# Designing an antibody against 4'-demethylrebeccamycin synthase

Target, 4'-demethylrebeccamycin synthase from Mycobacteriales (possibly one domain of it): MTAILLCATPLAGHVGPLTTLGADLRRHGYEVHLLTGSRFATSVDAAGLHHHSLSGAADFDERDPSTFVPHADRYTGLALSRYQVEQTFVRPIPDQAAAVERLVGDHHVDAVLTDGTFAGALPLLSVPAHRRPPVLGVGVMPLVLVYDRSMTTAVCIGGNDVSWVEPAALA

Starting design, an antibody Fv with a heavy chain (HC) and a light chain (LC), each numbered sequentially from its first residue: VH: QVQLQQSGTELMRPGASVKISCKAFGYTFTDYDMNWMKQRPGQGLDWIGYIFPGKGVITNNRKFKGKATLTVDRSSSTAYMELSSLTSEDSAVYYCARLGLFLTGLNYWGQGTLVTVSA VL: DIVLTQSPTYLAVSLGQRATISCRASESVYNPLYNYLHWYQQKPGQPPKLLIYRASNLQSGIPARFSGSGSRTDFTLTINPVETDDVATYYCQQIVTELYTFGSGTKLEIK

Predicted complex (target, then binder):
Amino acid sequence: MTAILLCATPLAGHVGPLTTLGADLRRHGYEVHLLTGSRFATSVDAAGLHHHSLSGAADFDERDPSTFVPHADRYTGLALSRYQVEQTFVRPIPDQAAAVERLVGDHHVDAVLTDGTFAGALPLLSVPAHRRPPVLGVGVMPLVLVYDRSMTTAVCIGGNDVSWVEPAALA
Amino acid sequence: QVQLQQSGTELMRPGASVKISCKAFGYTFTDYDMNWMKQRPGQGLDWIGYIFPGKGVITNNRKFKGKATLTVDRSSSTAYMELSSLTSEDSAVYYCARLGLFLTGLNYWGQGTLVTVSA
Amino acid sequence: DIVLTQSPTYLAVSLGQRATISCRASESVYNPLYNYLHWYQQKPGQPPKLLIYRASNLQSGIPARFSGSGSRTDFTLTINPVETDDVATYYCQQIVTELYTFGSGTKLEIK
């Protein structure tokens, strides 16, 4: 059975679309794993997917700012925006990367599909292609996005429809 | 228990070719790169190249292009390196070593094979 | 080619003291999250043994008195405290590119 690892920053706007994609992949016969925040375990499990929790800085809850931006009250304007981006999308990267390496190593993962803000999958690209699964970016915006130029592959999600583009089709 | 067993000492004449082996035990041979290194007596290590047995992908150090040929036999879990047109500069100990997943270093090494090329 | 320059070439350290070995790379070995710089120990008549991978990670089965540090181009292997079993030659290696290179080696001896 072909195994797919989906990676999502633990934000409802990112986890929701990837859960929908994962459920569609499961209906097509794939074994689907979703790496995201621990608070999404119930909803991901209910979709028939194998939930895996992030840890440390990567496992934050957007509903509770103290879990990822505890010092937000110290900043205003551009400084606040920079702090929020750093804490939400940069600080989690080492914990995201460790989790990806563990899951790819522990499971026979045939492809990694990653949300565009989940940069922890990027270290896989330092591994020569023959020794890693393909890594595909997933755009969660209403418009079609080509996520990762180094990979030549994208998965496009528009509205309620899920489209799959094979690596060879993007060449 | 992961182990790499190399073939024994080779005494060779200039101009000959030699093929040395590295038999893998205790892991899935096709999942890891097999690397080869050269070490002349009292000298450091030169990387020769690697072969990925799962897909037959080979990368050689350009310094050894035309000198070293890397092959595998998947059925016996054995990697081979053939050295051609031997000269005294090829007299060295040759090692095989397995590269860990995610570029985590050469984590298991063979015992080495001494190749001596006598004039 | 990325050249790795080790210093010192020879190091004599008293038993129980700290040994510090340097490795400098001609180009950064960092990409995009890790430094792909490894450390090996080689005793006479034996193959090299992996000590530290990706600059600072201790390999399974290696004593905690070995540690690695550094980033990009400048790296350090530290042995503290030095024991008699540590008499060996130490090599750094980079694999950030598909042309792997080793440092020239540092020979550690006990005073």

Every structure and every binding outcome described here was computed, not measured in a laboratory.

## Trial 1: LC Tyr36→Phe

The first swap was LC Tyr36→Phe, in CDR-L1. In the parent, here the starting design, Tyr36 rested against the target's Ser126, at the end of a helix. Phe keeps the aromatic ring and drops only the hydroxyl.

The swap was expected to hurt binding badly, so the parent stayed as it was. The model did not settle on a placement for the variant, so there were no new contacts to read. A likely reason is that Phe has no polar group to offer the hydroxyl-bearing Ser126.

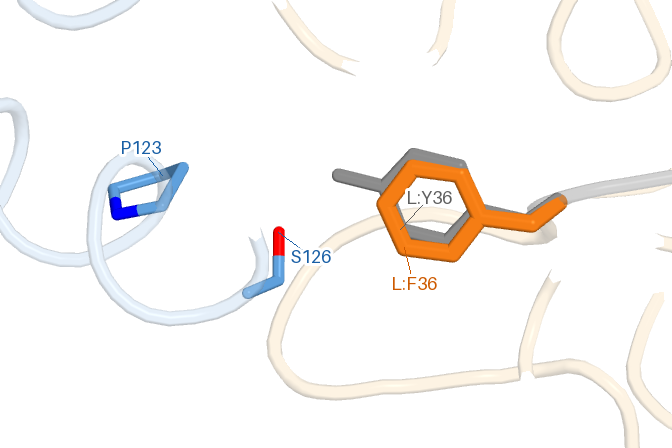
LC Tyr36→Phe near the target's Pro123 and Ser126, with the old side chain in gray, the new one in orange and the target's residues in blue. The close-ups each come from a single predicted structure, whose polar contacts are dashed; the text follows the consensus of the predictions, so the two can differ.

## Trial 2: HC Phe52→Tyr

This trial made the reverse kind of change, HC Phe52→Tyr, adding a hydroxyl to a ring in CDR-H2. Phe52 lay against two of the target's loop residues, His130 and Arg131.

The swap was expected to make almost no difference, and the parent was kept. Tyr52 still touched His130 but no longer Arg131, and the neighboring HC Lys55 lost its own contact with His130. Since the ring survived, the aromatic surface may be what counts most here, with the hydroxyl adding little.

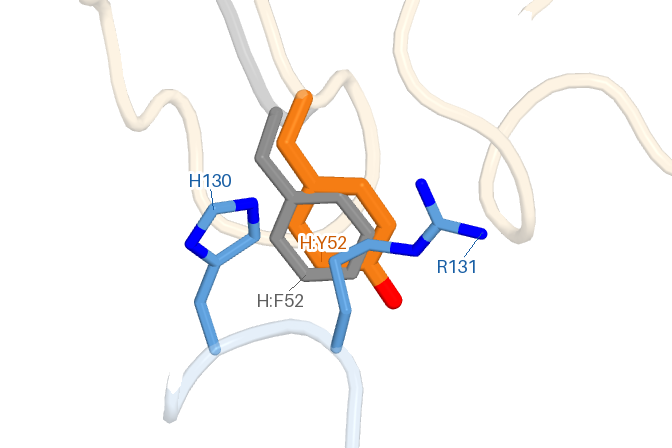
HC Phe52→Tyr beside the target's His130 and Arg131.

## Trial 3: HC Phe102→Tyr

The same chemical change was then made in CDR-H3, as HC Phe102→Tyr. Phe102 sat against the target's helices, touching Glu101, Val104 and Leu124.

Here the added hydroxyl was expected to hurt binding badly, and the parent was unchanged. No dependable placement came out of the model. Two of the three target residues in contact are greasy, so a polar group was probably unwelcome among them.

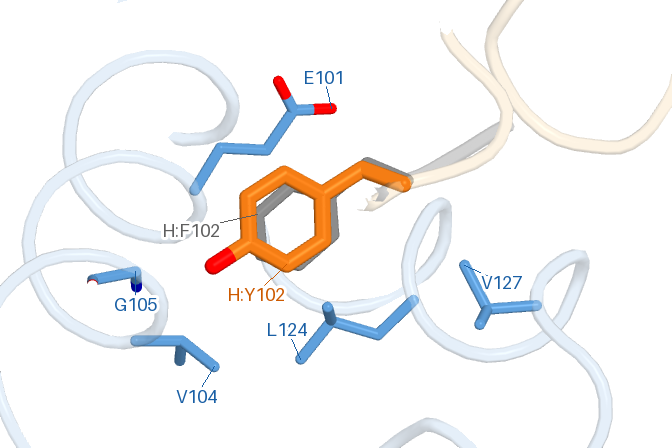
HC Phe102→Tyr, laid onto the earlier design's pose, near the target's Glu101, Val104 and Leu124.

## Trial 4: HC Val57→Ala + LC Tyr34→Asn

Two swaps came together, HC Val57→Ala in CDR-H2 and LC Tyr34→Asn in CDR-L1. Val57 touched the target's His130. Tyr34 did more, hydrogen bonding to Glu101 and lying against both Glu101 and Pro123.

The pair was expected to hurt binding badly, and neither swap was carried forward. The variant's pose was too uncertain to show what replaced the old contacts. Both swaps shrink a side chain, so lost contact surface is a plausible cause, but the trial cannot say which one mattered more.

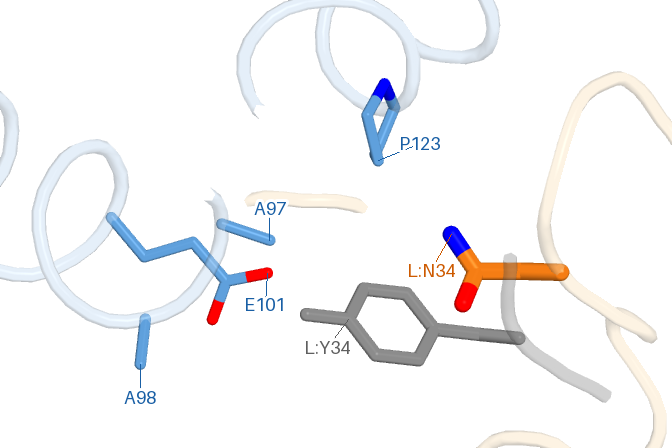
The LC Tyr34→Asn half of the pair, near the target's Glu101 and Pro123.

## Trial 5: HC Phe52→Tyr + HC Phe102→Met

HC Phe52→Tyr returned, this time joined by HC Phe102→Met. In the parent, Phe52 covered the target's His130 and Arg131, while Phe102 met Glu101, Val104 and Leu124. Met is greasy like Phe, but it has no ring.

Together they were expected to hurt binding badly, and the parent stood. Again the model offered no trustworthy placement. Because Phe52→Tyr had been neutral by itself, suspicion falls on Met102, perhaps for want of an aromatic ring, though Met was never tried alone.

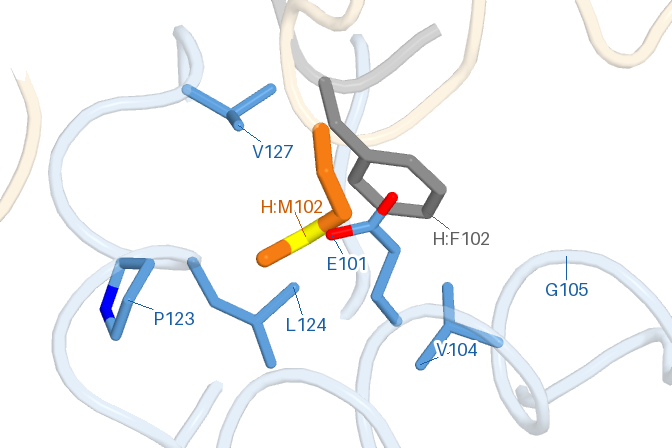
The HC Phe102→Met half of the pair, near the target's Glu101, Val104 and Leu124.

## Trial 6: HC Asp33→Leu

HC Asp33→Leu, in CDR-H1, replaced a negative charge with a greasy side chain. Asp33 formed a salt bridge with the target's Arg131, touched it closely, and hydrogen bonded to His130.

This was expected to hurt binding badly, and the parent was retained. The variant had no reliable pose. The inference is simple: Leu can neither pair with the positive charge on Arg131 nor hydrogen bond to His130 through its side chain.

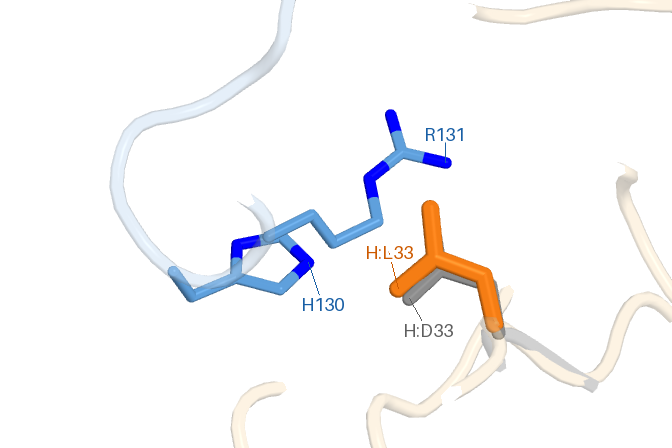
HC Asp33→Leu, laid onto the earlier design's pose, facing the target's His130 and Arg131.

## Trial 7: HC Phe102→Tyr + LC Leu33→Phe

HC Phe102→Tyr came back with a partner, LC Leu33→Phe in CDR-L1. Phe102 held its contacts with the target's Glu101, Val104 and Leu124, and Leu33 sat against Ile93 and Pro123.

The pair was expected to hurt binding badly, leaving the parent in place. No firm placement emerged. Phe102→Tyr had done similar predicted harm alone, which may account for the result, so the effect of Phe33 remains unknown.

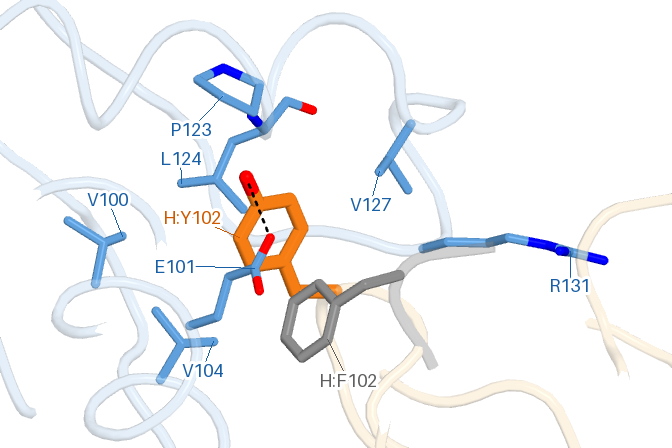
The HC Phe102→Tyr half of the pair, near the target's Glu101, Val104 and Leu124.

## Trial 8: LC Leu33→Tyr

LC Leu33→Tyr put a larger, partly polar side chain in CDR-L1. The parent's Leu33 touched only greasy target residues, Ile93 and Pro123.

The swap was expected to hurt binding, plainly though not as severely as the worst changes so far, and the parent was kept. The model was unsure where the variant sat. Tyr's extra bulk, its hydroxyl or both may suit this greasy spot poorly.

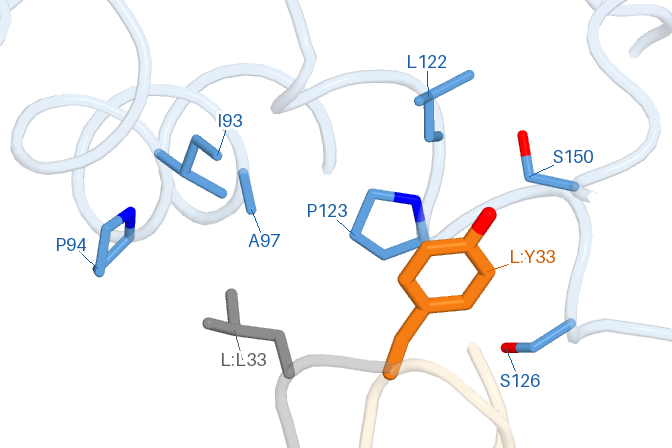
LC Leu33→Tyr near the target's Ile93 and Pro123.

## Trial 9: HC Lys55→Arg + LC Leu33→Tyr

LC Leu33→Tyr was now combined with HC Lys55→Arg, a swap in CDR-H2 that keeps the positive charge. Lys55 touched the target's His130, and Leu33 touched Ile93 and Pro123.

The pair was expected to hurt binding, to about the same plain degree as Tyr33 alone, so the parent did not change. With no confident placement, the contacts explain nothing further. Arg55 gave no sign of rescuing the design, but its own effect was not isolated.

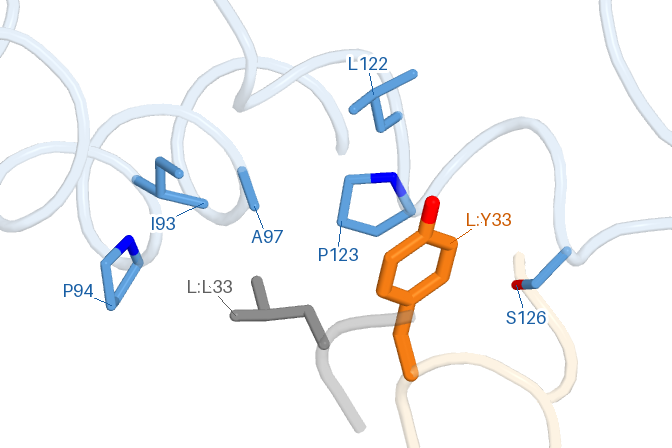
The LC Leu33→Tyr half of the pair, near the target's Ile93 and Pro123.

## Trial 10: LC Ile95→Thr

LC Ile95→Thr, in CDR-L3, exchanged a greasy side chain for a smaller, more polar one. Ile95 had no lasting contact with the target.

The swap was expected to help, by a plain margin, and it was carried forward into a new parent. Thr95 did not touch the target either. The one listed gain was nearby, where LC Glu98 came to rest against the target's Pro128. That hints at an indirect effect through the loop, but the contacts do not really explain the improvement.

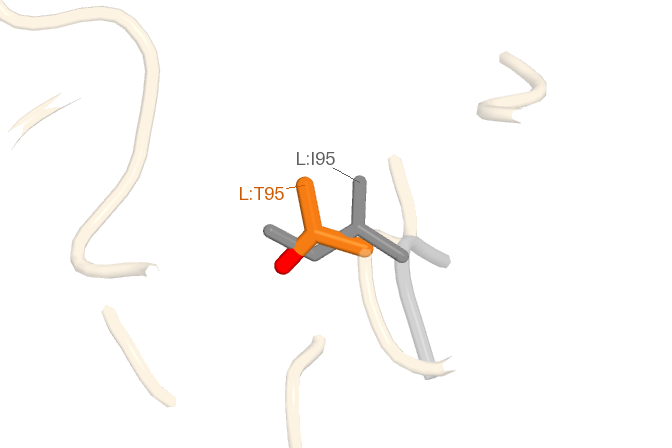
LC Ile95→Thr, with no target residue close enough to be drawn.

## Trial 11: HC Leu99→Trp + LC Tyr36→Gln

Working from the parent with Thr95, this trial joined HC Leu99→Trp in CDR-H3 to LC Tyr36→Gln in CDR-L1. Leu99 only grazed the target's Arg131, while Tyr36 lay against Ser126.

The pair was expected to hurt binding badly, and neither swap was kept. The variant's pose could not be trusted. Gln is polar but has no ring, so position 36 may need both features of Tyr. The bulky Trp99 could also be to blame, and the trial does not separate them.

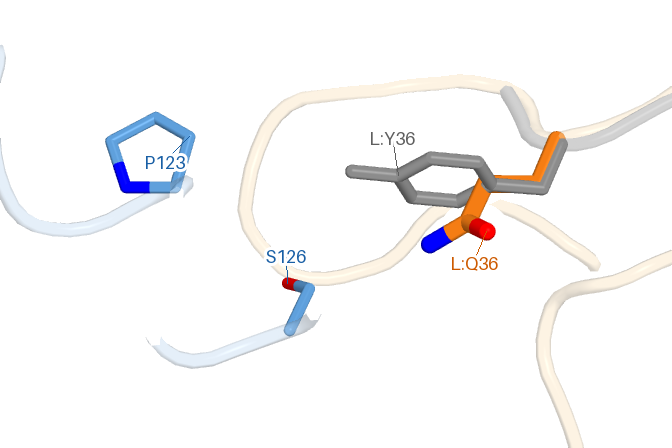
The LC Tyr36→Gln half of the pair, laid onto the earlier design's pose, near the target's Pro123 and Ser126.

## Trial 12: HC Tyr50→Trp + LC Leu33→Ser

HC Tyr50→Trp enlarged a ring in CDR-H2, while LC Leu33→Ser cut a greasy side chain down to a small polar one. Tyr50 touched the target's His130, and Leu33 touched Ile93 and Pro123.

Together they were expected to hurt binding badly, and the parent held. No clear placement was found. Ser33 would give up most of the greasy surface facing Ile93 and Pro123, a plausible cost, but Trp50 may have contributed too.

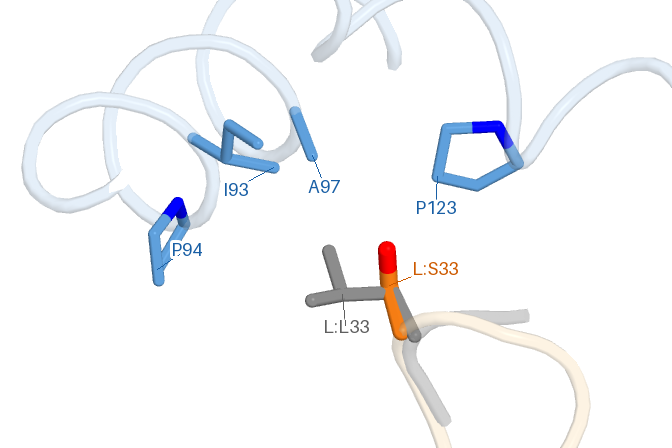
The LC Leu33→Ser half of the pair, laid onto the earlier design's pose, near the target's Ile93 and Pro123.

## Trial 13: HC Tyr50→Lys + LC Tyr34→Ser

This pair removed two aromatic rings, through HC Tyr50→Lys and LC Tyr34→Ser. Tyr50 lay against the target's His130. In this parent, Tyr34 touched Pro123 and no longer showed a hydrogen bond to Glu101.

The pair was expected to hurt binding badly, and the parent was unaltered. The model reached no steady pose. Losing both rings probably cost contact surface, and Lys50 also brought a positive charge close to Arg131's, but the shares cannot be divided.

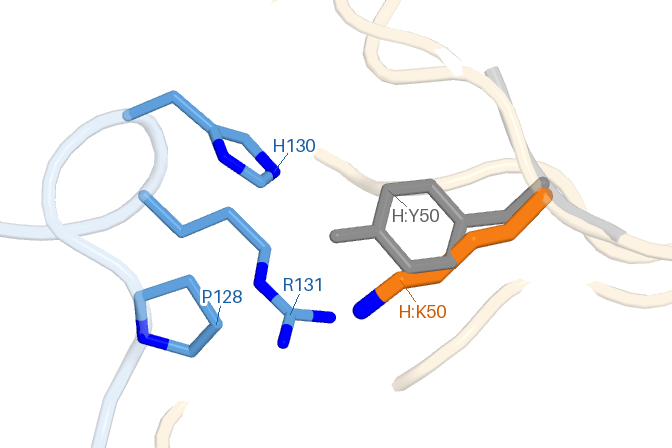
The HC Tyr50→Lys half of the pair, laid onto the earlier design's pose, near the target's His130 and Arg131.

## Trial 14: HC Phe52→Leu

HC Phe52→Leu kept the side chain greasy but took away its ring. Phe52 covered the target's His130 and Arg131.

The swap was expected to hurt binding badly, and the parent remained. No usable placement resulted. Set beside the neutral Tyr at this position, the result suggests that an aromatic ring matters here more than greasiness alone.

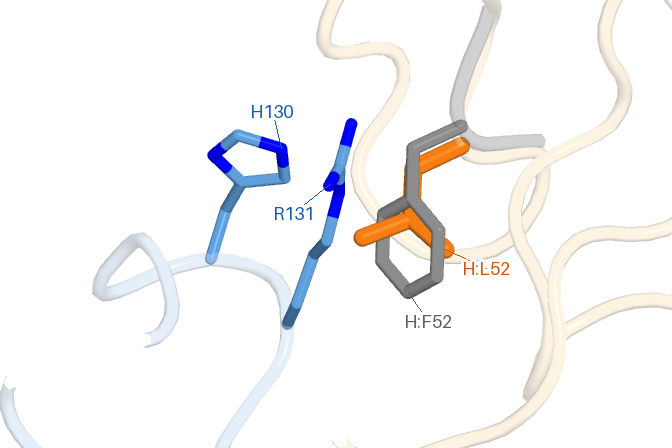
HC Phe52→Leu beside the target's His130 and Arg131.

## Trial 15: LC Val29→Leu + LC Pro32→His

Both swaps fell in CDR-L1. LC Val29→Leu changed a residue with no steady target contact, and LC Pro32→His changed one that touched the target's Pro123.

The pair was expected to help greatly, and both swaps were carried into a new parent. His32 touched Leu122, Pro123, Leu125 and Ser126, while Leu29 still made no steady contact. Elsewhere, HC Lys55's side chain hydrogen bonded to the backbone of His130, and the backbones of HC Gly100 and Leu101 hydrogen bonded to Arg131. LC Glu98 lost a salt bridge with Arg131. The wider reach of His32 is a likely contributor, but neither swap was tested alone.

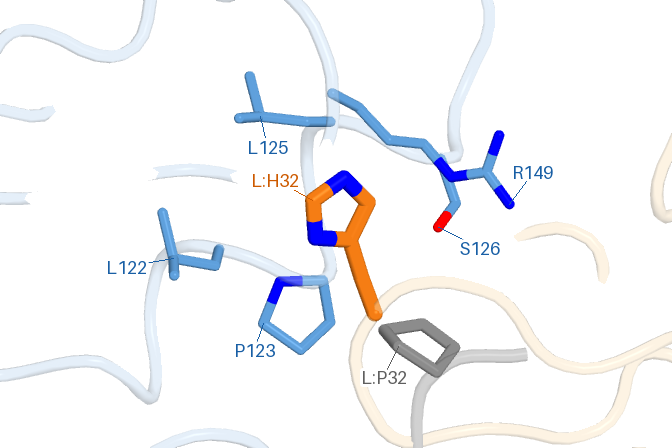
The LC Pro32→His half of the pair, near the target's Leu122, Pro123, Leu125 and Ser126.

## Trial 16: LC Arg54→Asn

LC Arg54→Asn, in CDR-L2, replaced a long, positively charged side chain with a short neutral one. Arg54 formed a salt bridge with the target's Glu101.

This was expected to hurt binding badly, and the parent was kept. The variant's position stayed unresolved. Asn has no charge with which to balance Glu101, which is probably much of the loss.

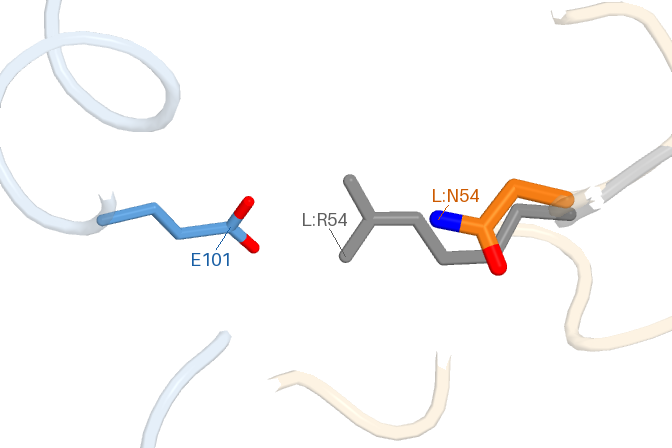
LC Arg54→Asn, laid onto the earlier design's pose, facing the target's Glu101.

## Trial 17: HC Phe52→Tyr

HC Phe52→Tyr was tried once more, now on the parent carrying Leu29, His32 and Thr95 in the light chain. Phe52 still lay against the target's His130 and Arg131.

It was expected to leave binding about where it was, and the parent stayed. Tyr52 kept both contacts. HC Phe102 gained a touch on Val127 and LC Asn31 one on Ser126, while the backbone hydrogen bonds from HC Gly100 and Leu101 to Arg131 disappeared. These gains and losses may roughly cancel.

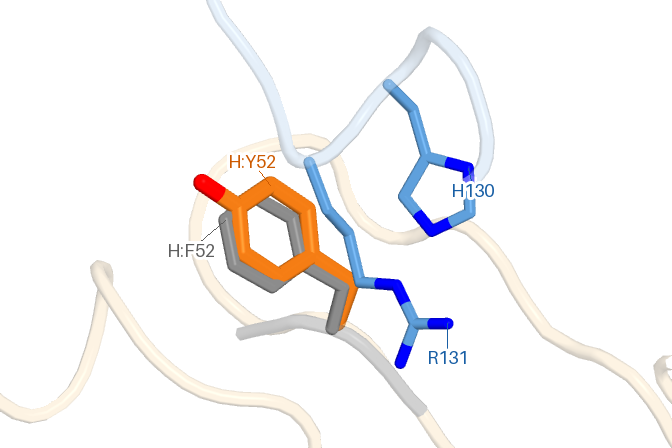
HC Phe52→Tyr beside the target's His130 and Arg131, on the later parent.

## The best design

The best design overall was the parent from Trial 15, which differs from the start by LC Val29→Leu, LC Pro32→His and LC Ile95→Thr. It is expected to bind far better than the starting design, with moderate confidence in its modelled interface: VH: QVQLQQSGTELMRPGASVKISCKAFGYTFTDYDMNWMKQRPGQGLDWIGYIFPGKGVITNNRKFKGKATLTVDRSSSTAYMELSSLTSEDSAVYYCARLGLFLTGLNYWGQGTLVTVSA VL: DIVLTQSPTYLAVSLGQRATISCRASESLYNHLYNYLHWYQQKPGQPPKLLIYRASNLQSGIPARFSGSGSRTDFTLTINPVETDDVATYYCQQTVTELYTFGSGTKLEIK

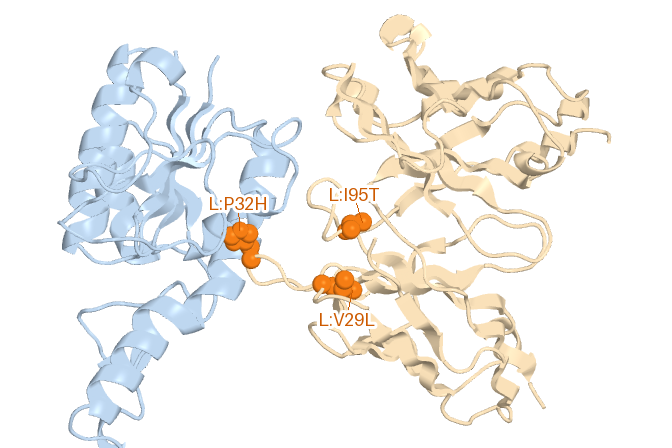
The whole final complex, with the target in pale blue, the binder in pale orange, and the side chains that differ from the start as orange spheres.

## What this target wants from a binder

The predictions favor matching charges at two points. HC position 33 calls for a negative side chain, Asp, facing the target's Arg131, and LC position 54 for a positive one, Arg, facing Glu101. Removing either charge was expected to be very costly.

Aromatic rings matter at several positions, with different tolerances. HC 52, over His130 and Arg131, accepts Phe or Tyr but not Leu. HC 102, against Glu101, Val104 and Leu124, favors Phe. Tyr is predicted to be harmful there, and Met looks poor, though it was tried only in a pair. LC 36, beside Ser126, favors Tyr, with both its ring and its hydroxyl. Phe failed there in the predictions, and Gln did so only alongside another swap.

LC 33 favors a greasy side chain of Leu's size against Ile93 and Pro123. Tyr is expected to hurt, while Phe and Ser remain unclear because each had a partner. HC Tyr50, HC Val57 and LC Tyr34 are best left alone for now, since every change to them came in a pair that was expected to do badly.

The predicted gains came from the light chain. His at position 32, which reaches several residues around Pro123, is worth keeping together with Leu29, as their effects were never separated. Thr at position 95 is also favored, for reasons the contacts leave open. What to avoid, on this evidence, is stripping charge from the salt bridges, trading rings for smaller side chains, or adding a hydroxyl at HC 102.